The target is the Ig-like C2-type domain of human V-set and immunoglobulin domain-containing protein 1.

Target sequence: PSKPLCSVQGRPETGHTISLSCLSALGTPSPVYYWHKLEGRDIVPVKENFNPTTGILVIGNLTNFEQGYYQCTAINRLGNSSCEIDLT

Starting minibinder: SEEEERVEREIAEVKQMIEETKNVLRILAGLRKMYKRKKAKSGGEDAEAFQDLIRMAEADMRNFRQEKRDFKALLARKKRQLAALRAARRARSH

A model of the two together, with the target as the first chain:
Amino acid sequence: PSKPLCSVQGRPETGHTISLSCLSALGTPSPVYYWHKLEGRDIVPVKENFNPTTGILVIGNLTNFEQGYYQCTAINRLGNSSCEIDLT
Amino acid sequence: SEEEERVEREIAEVKQMIEETKNVLRILAGLRKMYKRKKAKSGGEDAEAFQDLIRMAEADMRNFRQEKRDFKALLARKKRQLAALRAARRARSH
Repeated sequence: PSKPLCSVQGRPETGHTISLSCLSALGTPSPVYYWHKLEGRDIVPVKENFNPTTGILVIGNLTNFEQGYYQCTAINRLGNSSCEIDLT
Repeated sequence: SEEEERVEREIAEVKQMIEETKNVLRILAGLRKMYKRKKAKSGGEDAEAFQDLIRMAEADMRNFRQEKRDFKALLARKKRQLAALRAARRARSH
């Protein structure tokens, strides 16, 4: 798919709920979206549940442990592409 | 005929949708494999989180497998429709 757009909604401060959004350009076949956290070159899992069809990851109580670099991978018929959010 | 040409275009579109579904399944299978490898090297909360990602990928794969089955059934129906249209045209030409 086309490179997705990653964005943050909400106040990215400790104790607040935020959501991360990942959306491919209009007109692409219905991609699925997978969120990961990045530590250097390694992919580590996100602890929060997300729905691959919406591209939305909700962090219900942002703490120091949730801060870091997040990657969304969008997958459709043509392959995959990704975007990142620096949540530090 | 116009109807034959329409059904031919529809067949091509369904074939493309099947190929699209196959590509998504291939990529999901790769993610699932990667998550399994990382789970095996993880402990505690990280291992459980990778297990959740595995379940998520498996659920998506089930959904896309069903979609592929539906498209294949549709393809078979349209191929029968085209064959009937062609047979009717040949019968008129005799």

All structures and outcomes here are computed predictions, untested by experiment.

Trial 1 makes the replacement M56R in the binder's second helix, and I'd call it a predicted winner for binding the target. Methionine lies against target Y34, F50 and P52, with a backbone hydrogen bond to Y34. Arginine still covers both rings and instead bonds to the backbone of target Y33, so its long stem and polar tip may both help. Binder M34 gains contact with target I43, while binder L53 leaves target P45 and F50. This becomes the reference, the best design so far, on which further trials build.

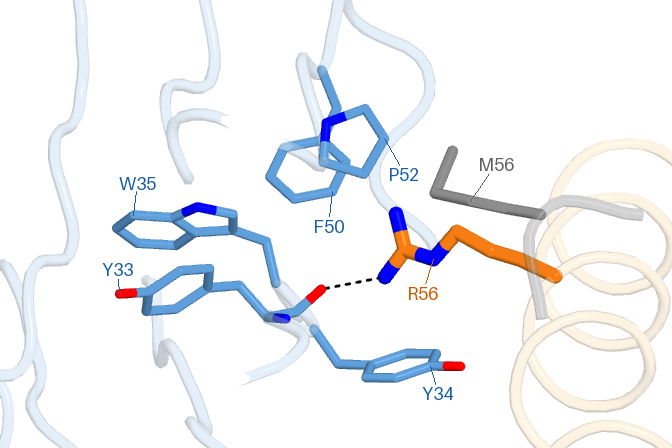
M56R, with the old side chain gray, the new one orange, and target Y33, Y34, W35, F50 and P52 blue. Only one of the repeated predictions is pictured each time, with dashes for its possible hydrogen bonds; the text follows the consensus of the predictions, so the two can differ.

In trial 2, V24I in the first helix renders the binder less sticky in the model. Isoleucine keeps valine's contacts with target N76 and R77 and adds I75. However, target R77 loses its salt bridge to binder E67 and its contact with binder F71, which may outweigh the addition. The reference stays.

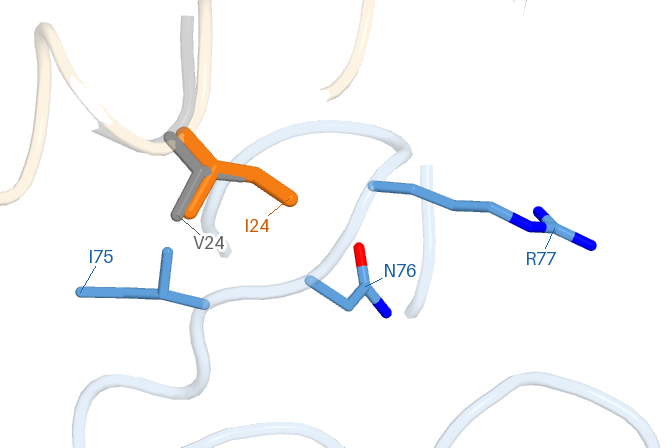
V24I beside target I75, N76 and R77.

Trial 3 concerns M17Y/R55N/R56M/R80A: predicted binding worsens. Binder position 17 only grazes target R77 either way, and positions 55 and 80 make no lasting contact. Restoring methionine at 56 recovers its earlier contacts but gives up the bond to target Y33. That plausibly undoes the first gain, though the four replacements cannot be separated. None is kept.

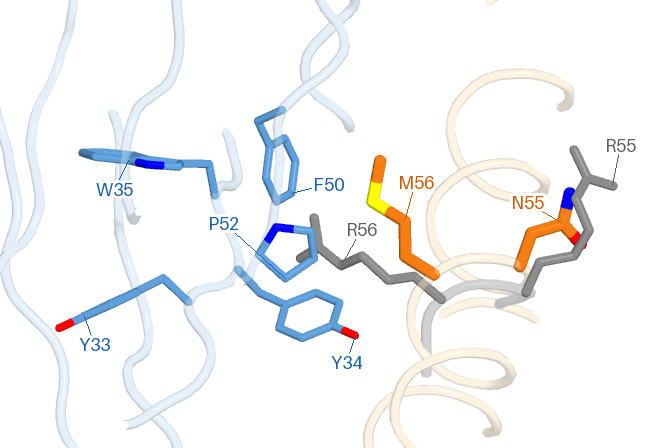
R56M and R55N, shown with target Y33, Y34, F50 and P52.

Per the model, K38H/A49L in trial 4 probably lowers affinity sharply, and the binder can no longer be placed reliably. In the reference, binder K38 forms a salt bridge with target D42, and binder A49 sits against target P45. A mostly uncharged histidine could weaken the first contact, and a bulkier leucine could crowd the second.

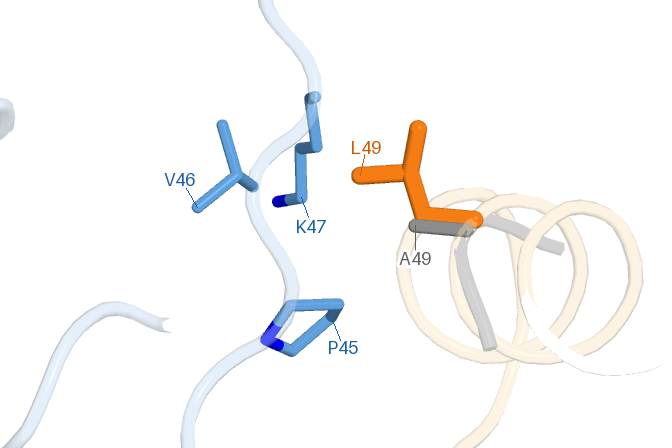
A49L laid onto the earlier pose, near target P45, V46 and K47.

Trial 5 tries E20Y/F50S, which I'd call a heavy loser for predicted binding. No trustworthy complex emerges, so we reason from the old contacts. Tyrosine cannot reproduce the salt bridge from binder E20 to target R77, and serine lacks the broad nonpolar face that binder F50 offers target P45. Either loss could matter.

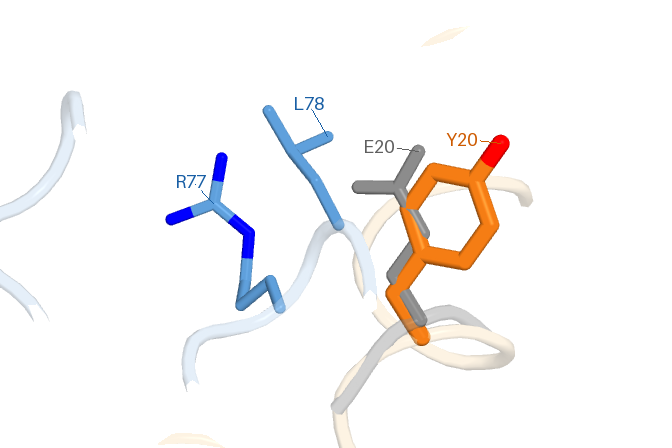
E20Y laid onto the earlier pose, near target R77 and L78.

In trial 6, V24E is predicted to make the binder far less sticky, leaving its placement uncertain. Valine nestles against target N76 and R77. A neighboring arginine might seem to invite glutamate, but the cost of partly burying a charge probably exceeds any attraction.

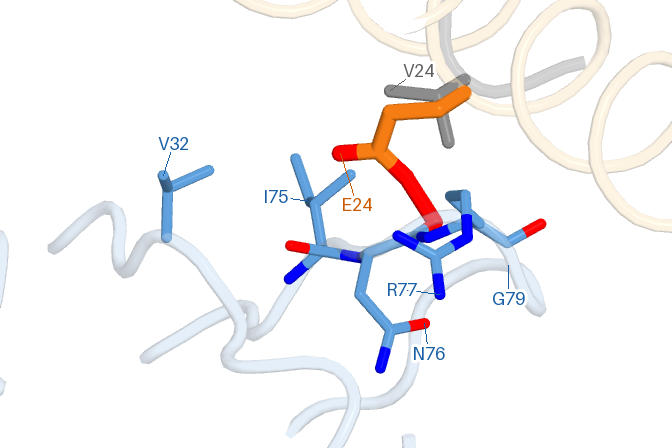
V24E among target V32, I75, N76 and R77.

For trial 7 the replacement is F71D, in the second helix: computed binding roughly holds. Phenylalanine leans on target R77, whereas aspartate hardly reaches it. The ring's contact therefore seems dispensable here, and the new charge finds no salt bridge. The reference still carries only M56R.

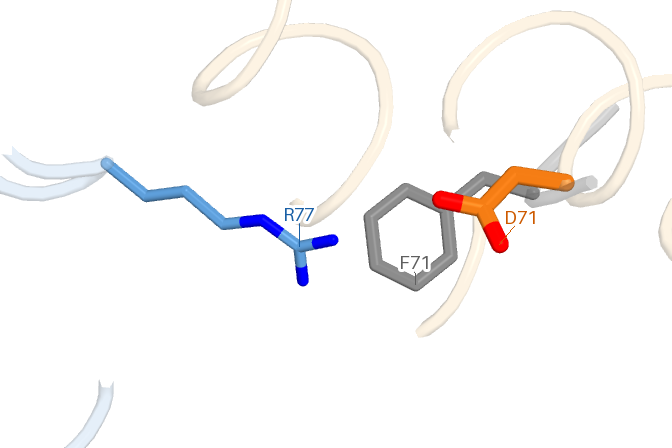
F71D beside target R77.

Per the model, V24I/I27S/R56M/E67D in trial 8 probably boosts affinity greatly. Binder I24 reaches target P29 as well as N76 and R77, while binder S27 keeps target I75 but releases N80. Binder M56 returns to target Y34, F50 and P52, and binder D67 gives up the salt bridge to target R77. Elsewhere, binder N23 bonds to the backbone of target R77, and binder L28 and L53 meet target I75 and F50, respectively. Contact with target I43 and the salt bridges to target K47 disappear.

Notice that V24I fared worse alone, and R56M belonged to a losing set. This combination may seat the helices differently, favoring nonpolar fit over charge pairing, but no single replacement can take the credit. All four enter the reference.

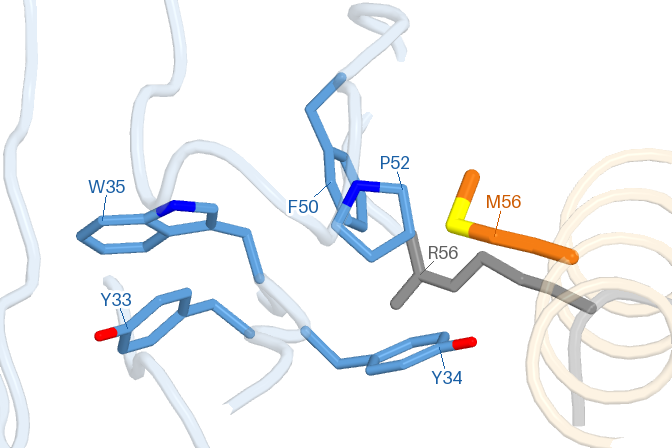
R56M with target Y33, Y34, F50 and P52.

Trial 9 introduces L28Y in the first helix, and I'd call it a big predicted loser. Leucine fits against target Y34 and I75, while the tyrosine variant finds no convincing position. A larger, rigid ring with a hydroxyl probably suits this nonpolar spot poorly. Leucine stays.

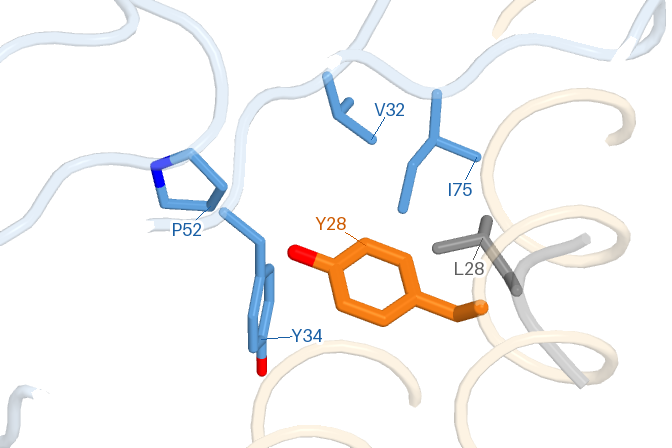
L28Y among target V32, Y34, P52 and I75.

In trial 10, I24V/S27E/R55D/D60H renders the modelled binder much less sticky, with no dependable arrangement to inspect. In the reference, binder I24 touches target P29, binder S27 meets target I75, and binder D60 hydrogen-bonds to target Y34; binder R55 has no stable partner on the target. Lost packing, a charge beside a nonpolar residue and a disturbed hydrogen bond are all possible causes.

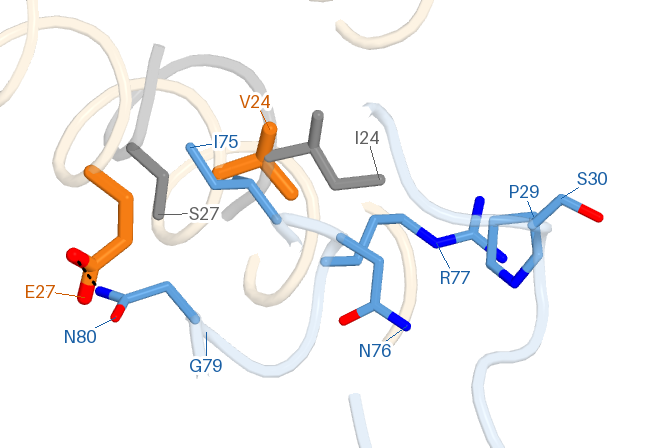
I24V and S27E with target P29, I75, N76 and R77.

Trial 11 concerns I24L/A57M/D60G/F71P: expected binding worsens greatly, and the complex is unresolved. Binder A57 and D60 both hydrogen-bond with target Y34, the former through backbone. Methionine could crowd that ring, and glycine removes the bonding carboxylate. Glycine and proline also tend to destabilize helices, while leucine alters the shape facing target P29.

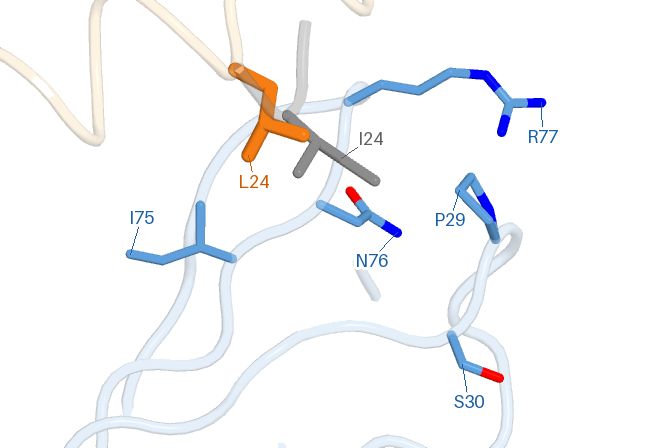
I24L near target P29, I75, N76 and R77.

Per the model, E20K/K38N/L53M/F64L in trial 12 probably cuts affinity steeply, and no clear binding mode remains. Lysine at binder 20 would put like charges together at target R77. Binder L53 rests on target F50, and binder F64 on target P29 and V32, so reshaping them may loosen the fit. Binder K38 only brushes the target in this reference, making it a weaker suspect.

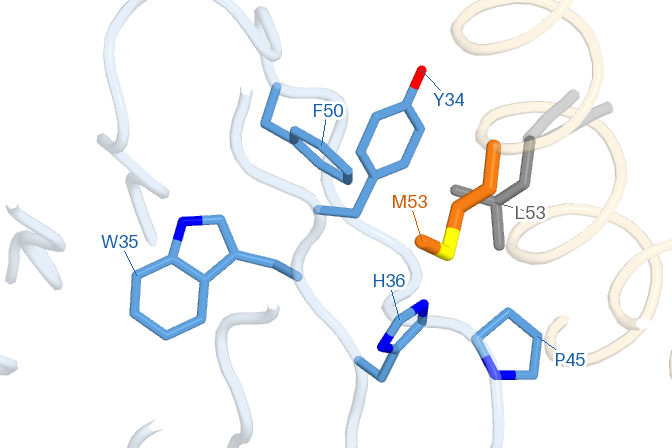
L53M laid onto the earlier pose, with target Y34, P45 and F50.

Trial 13 tries N23W/S27Q/K38Y/M56F, which I'd call a loser by a wide predicted margin. The model cannot settle where this variant sits. Tryptophan may forfeit the bond from binder N23 to the backbone of target R77, and phenylalanine may not follow target Y34, F50 and P52 as flexible methionine does. The reference remains that of trial 8.

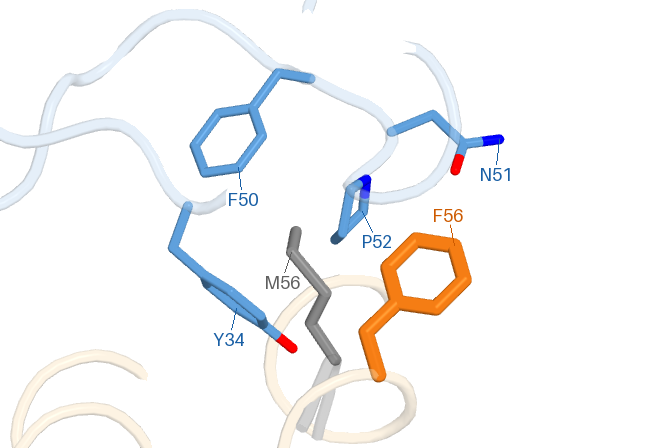
M56F beside target Y34, F50, N51 and P52.

In trial 14, E20N/E48A is predicted to make the binder stickier. Binder E20 touches target R77 but by now forms no salt bridge with it. Asparagine keeps the contact and adds a hydrogen bond to the backbone of target T28, a good use for a neutral amide. Binder L53 gains packing against target P45, and binder A57 against target Y34. Binder position 48 stays off the interface, so N20 is the likelier contributor, although it is not tested alone. Both replacements are carried forward.

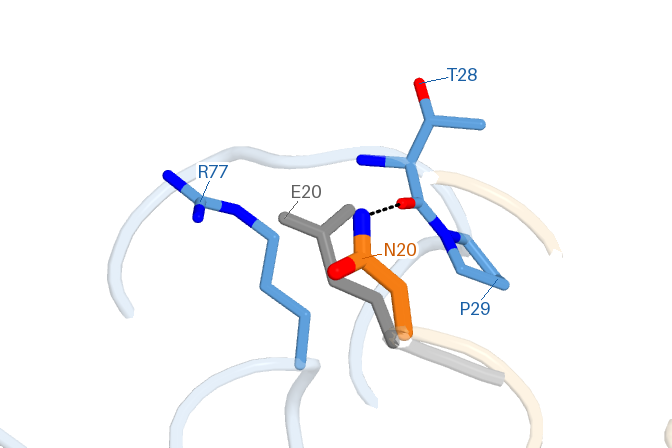
E20N with target T28, P29 and R77.

For trial 15 the replacements are M17W/M61Q: computed binding improves. Neither methionine engages the target consistently, nor does the new glutamine. Tryptophan, however, reaches from the first helix to target T28. Binder F71 also settles against target T28 and P29, while binder L53 loses target P45. Broader coverage of the loop at target T28 may explain the pair's gain, and both join the reference.

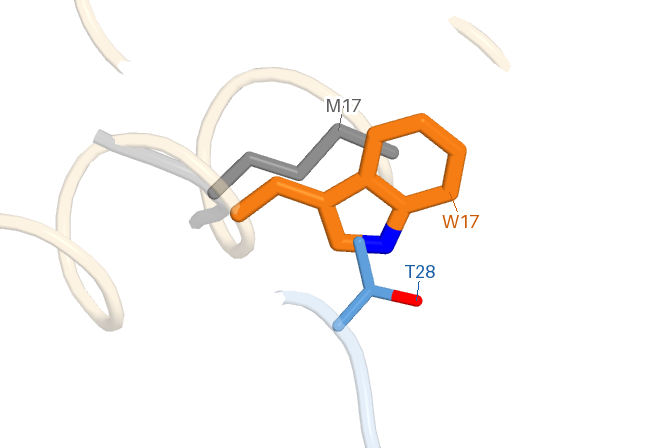
M17W beside target T28.

Per the model, Y35F/A57S in trial 16 probably lowers affinity severely, leaving no credible docked structure. Binder Y35 lies against target Y34 and H36 and hydrogen-bonds to H36; phenylalanine lacks the hydroxyl for that bond. Serine adds a hydroxyl where binder A57 fits closely against target Y34. Either small change could be responsible, and neither is kept.

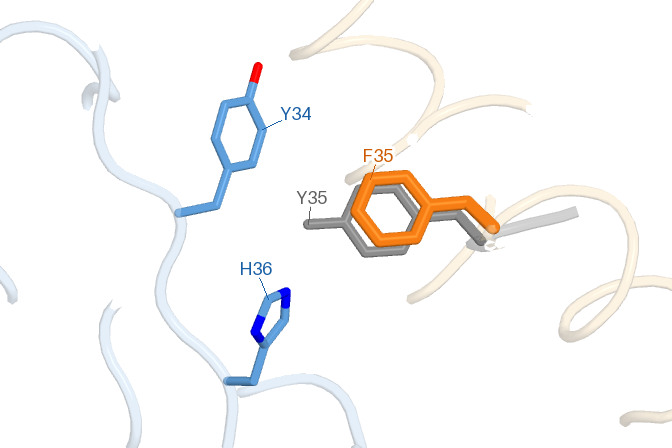
Y35F laid onto the earlier pose, with target Y34 and H36.

The best design overall comes from trial 15 and is predicted to bind far better than the start. It carries M17W/E20N/V24I/I27S/E48A/M61Q/E67D, with position 56 back at methionine.

Final sequence: SEEEERVEREIAEVKQWIENTKNILRSLAGLRKMYKRKKAKSGGEDAAAFQDLIRMAEADQRNFRQDKRDFKALLARKKRQLAALRAARRARSH

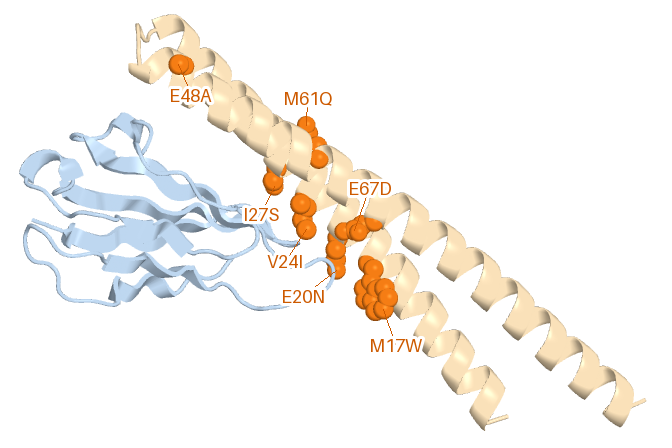
The final complex, with the target pale blue, the binder pale orange and side chains that differ from the start as orange spheres.

What does this target want? The predictions favor surrounding target Y34, on its strand, with nonpolar binder side chains at L28, L31 and M56, a small A57, and a hydrogen-bonding D60. Binder Y35 adds a ring there and a bond to target H36. Binder A49 and F50 cover target P45, and binder L53 covers target F50. Along the target loops bearing T28, P29 and R77, the favored binder offers amides at 20 and 23 for backbone hydrogen bonds, a branched nonpolar residue at 24, and aromatic rings at 17, 64 and 71.

The clearest things to avoid in the binder are a negative charge at 24 and a bulky polar ring at 28. Crowding 49 or 57, shrinking 50 or 64, removing the hydrogen-bonding groups at 35 or 60, and adding helix breakers also look unfavorable, though only from combined replacements. Overall, the predictions favor close fit and backbone hydrogen bonds over accumulating salt bridges, with the best choices at 24 and 56 apparently depending on the rest of the binder.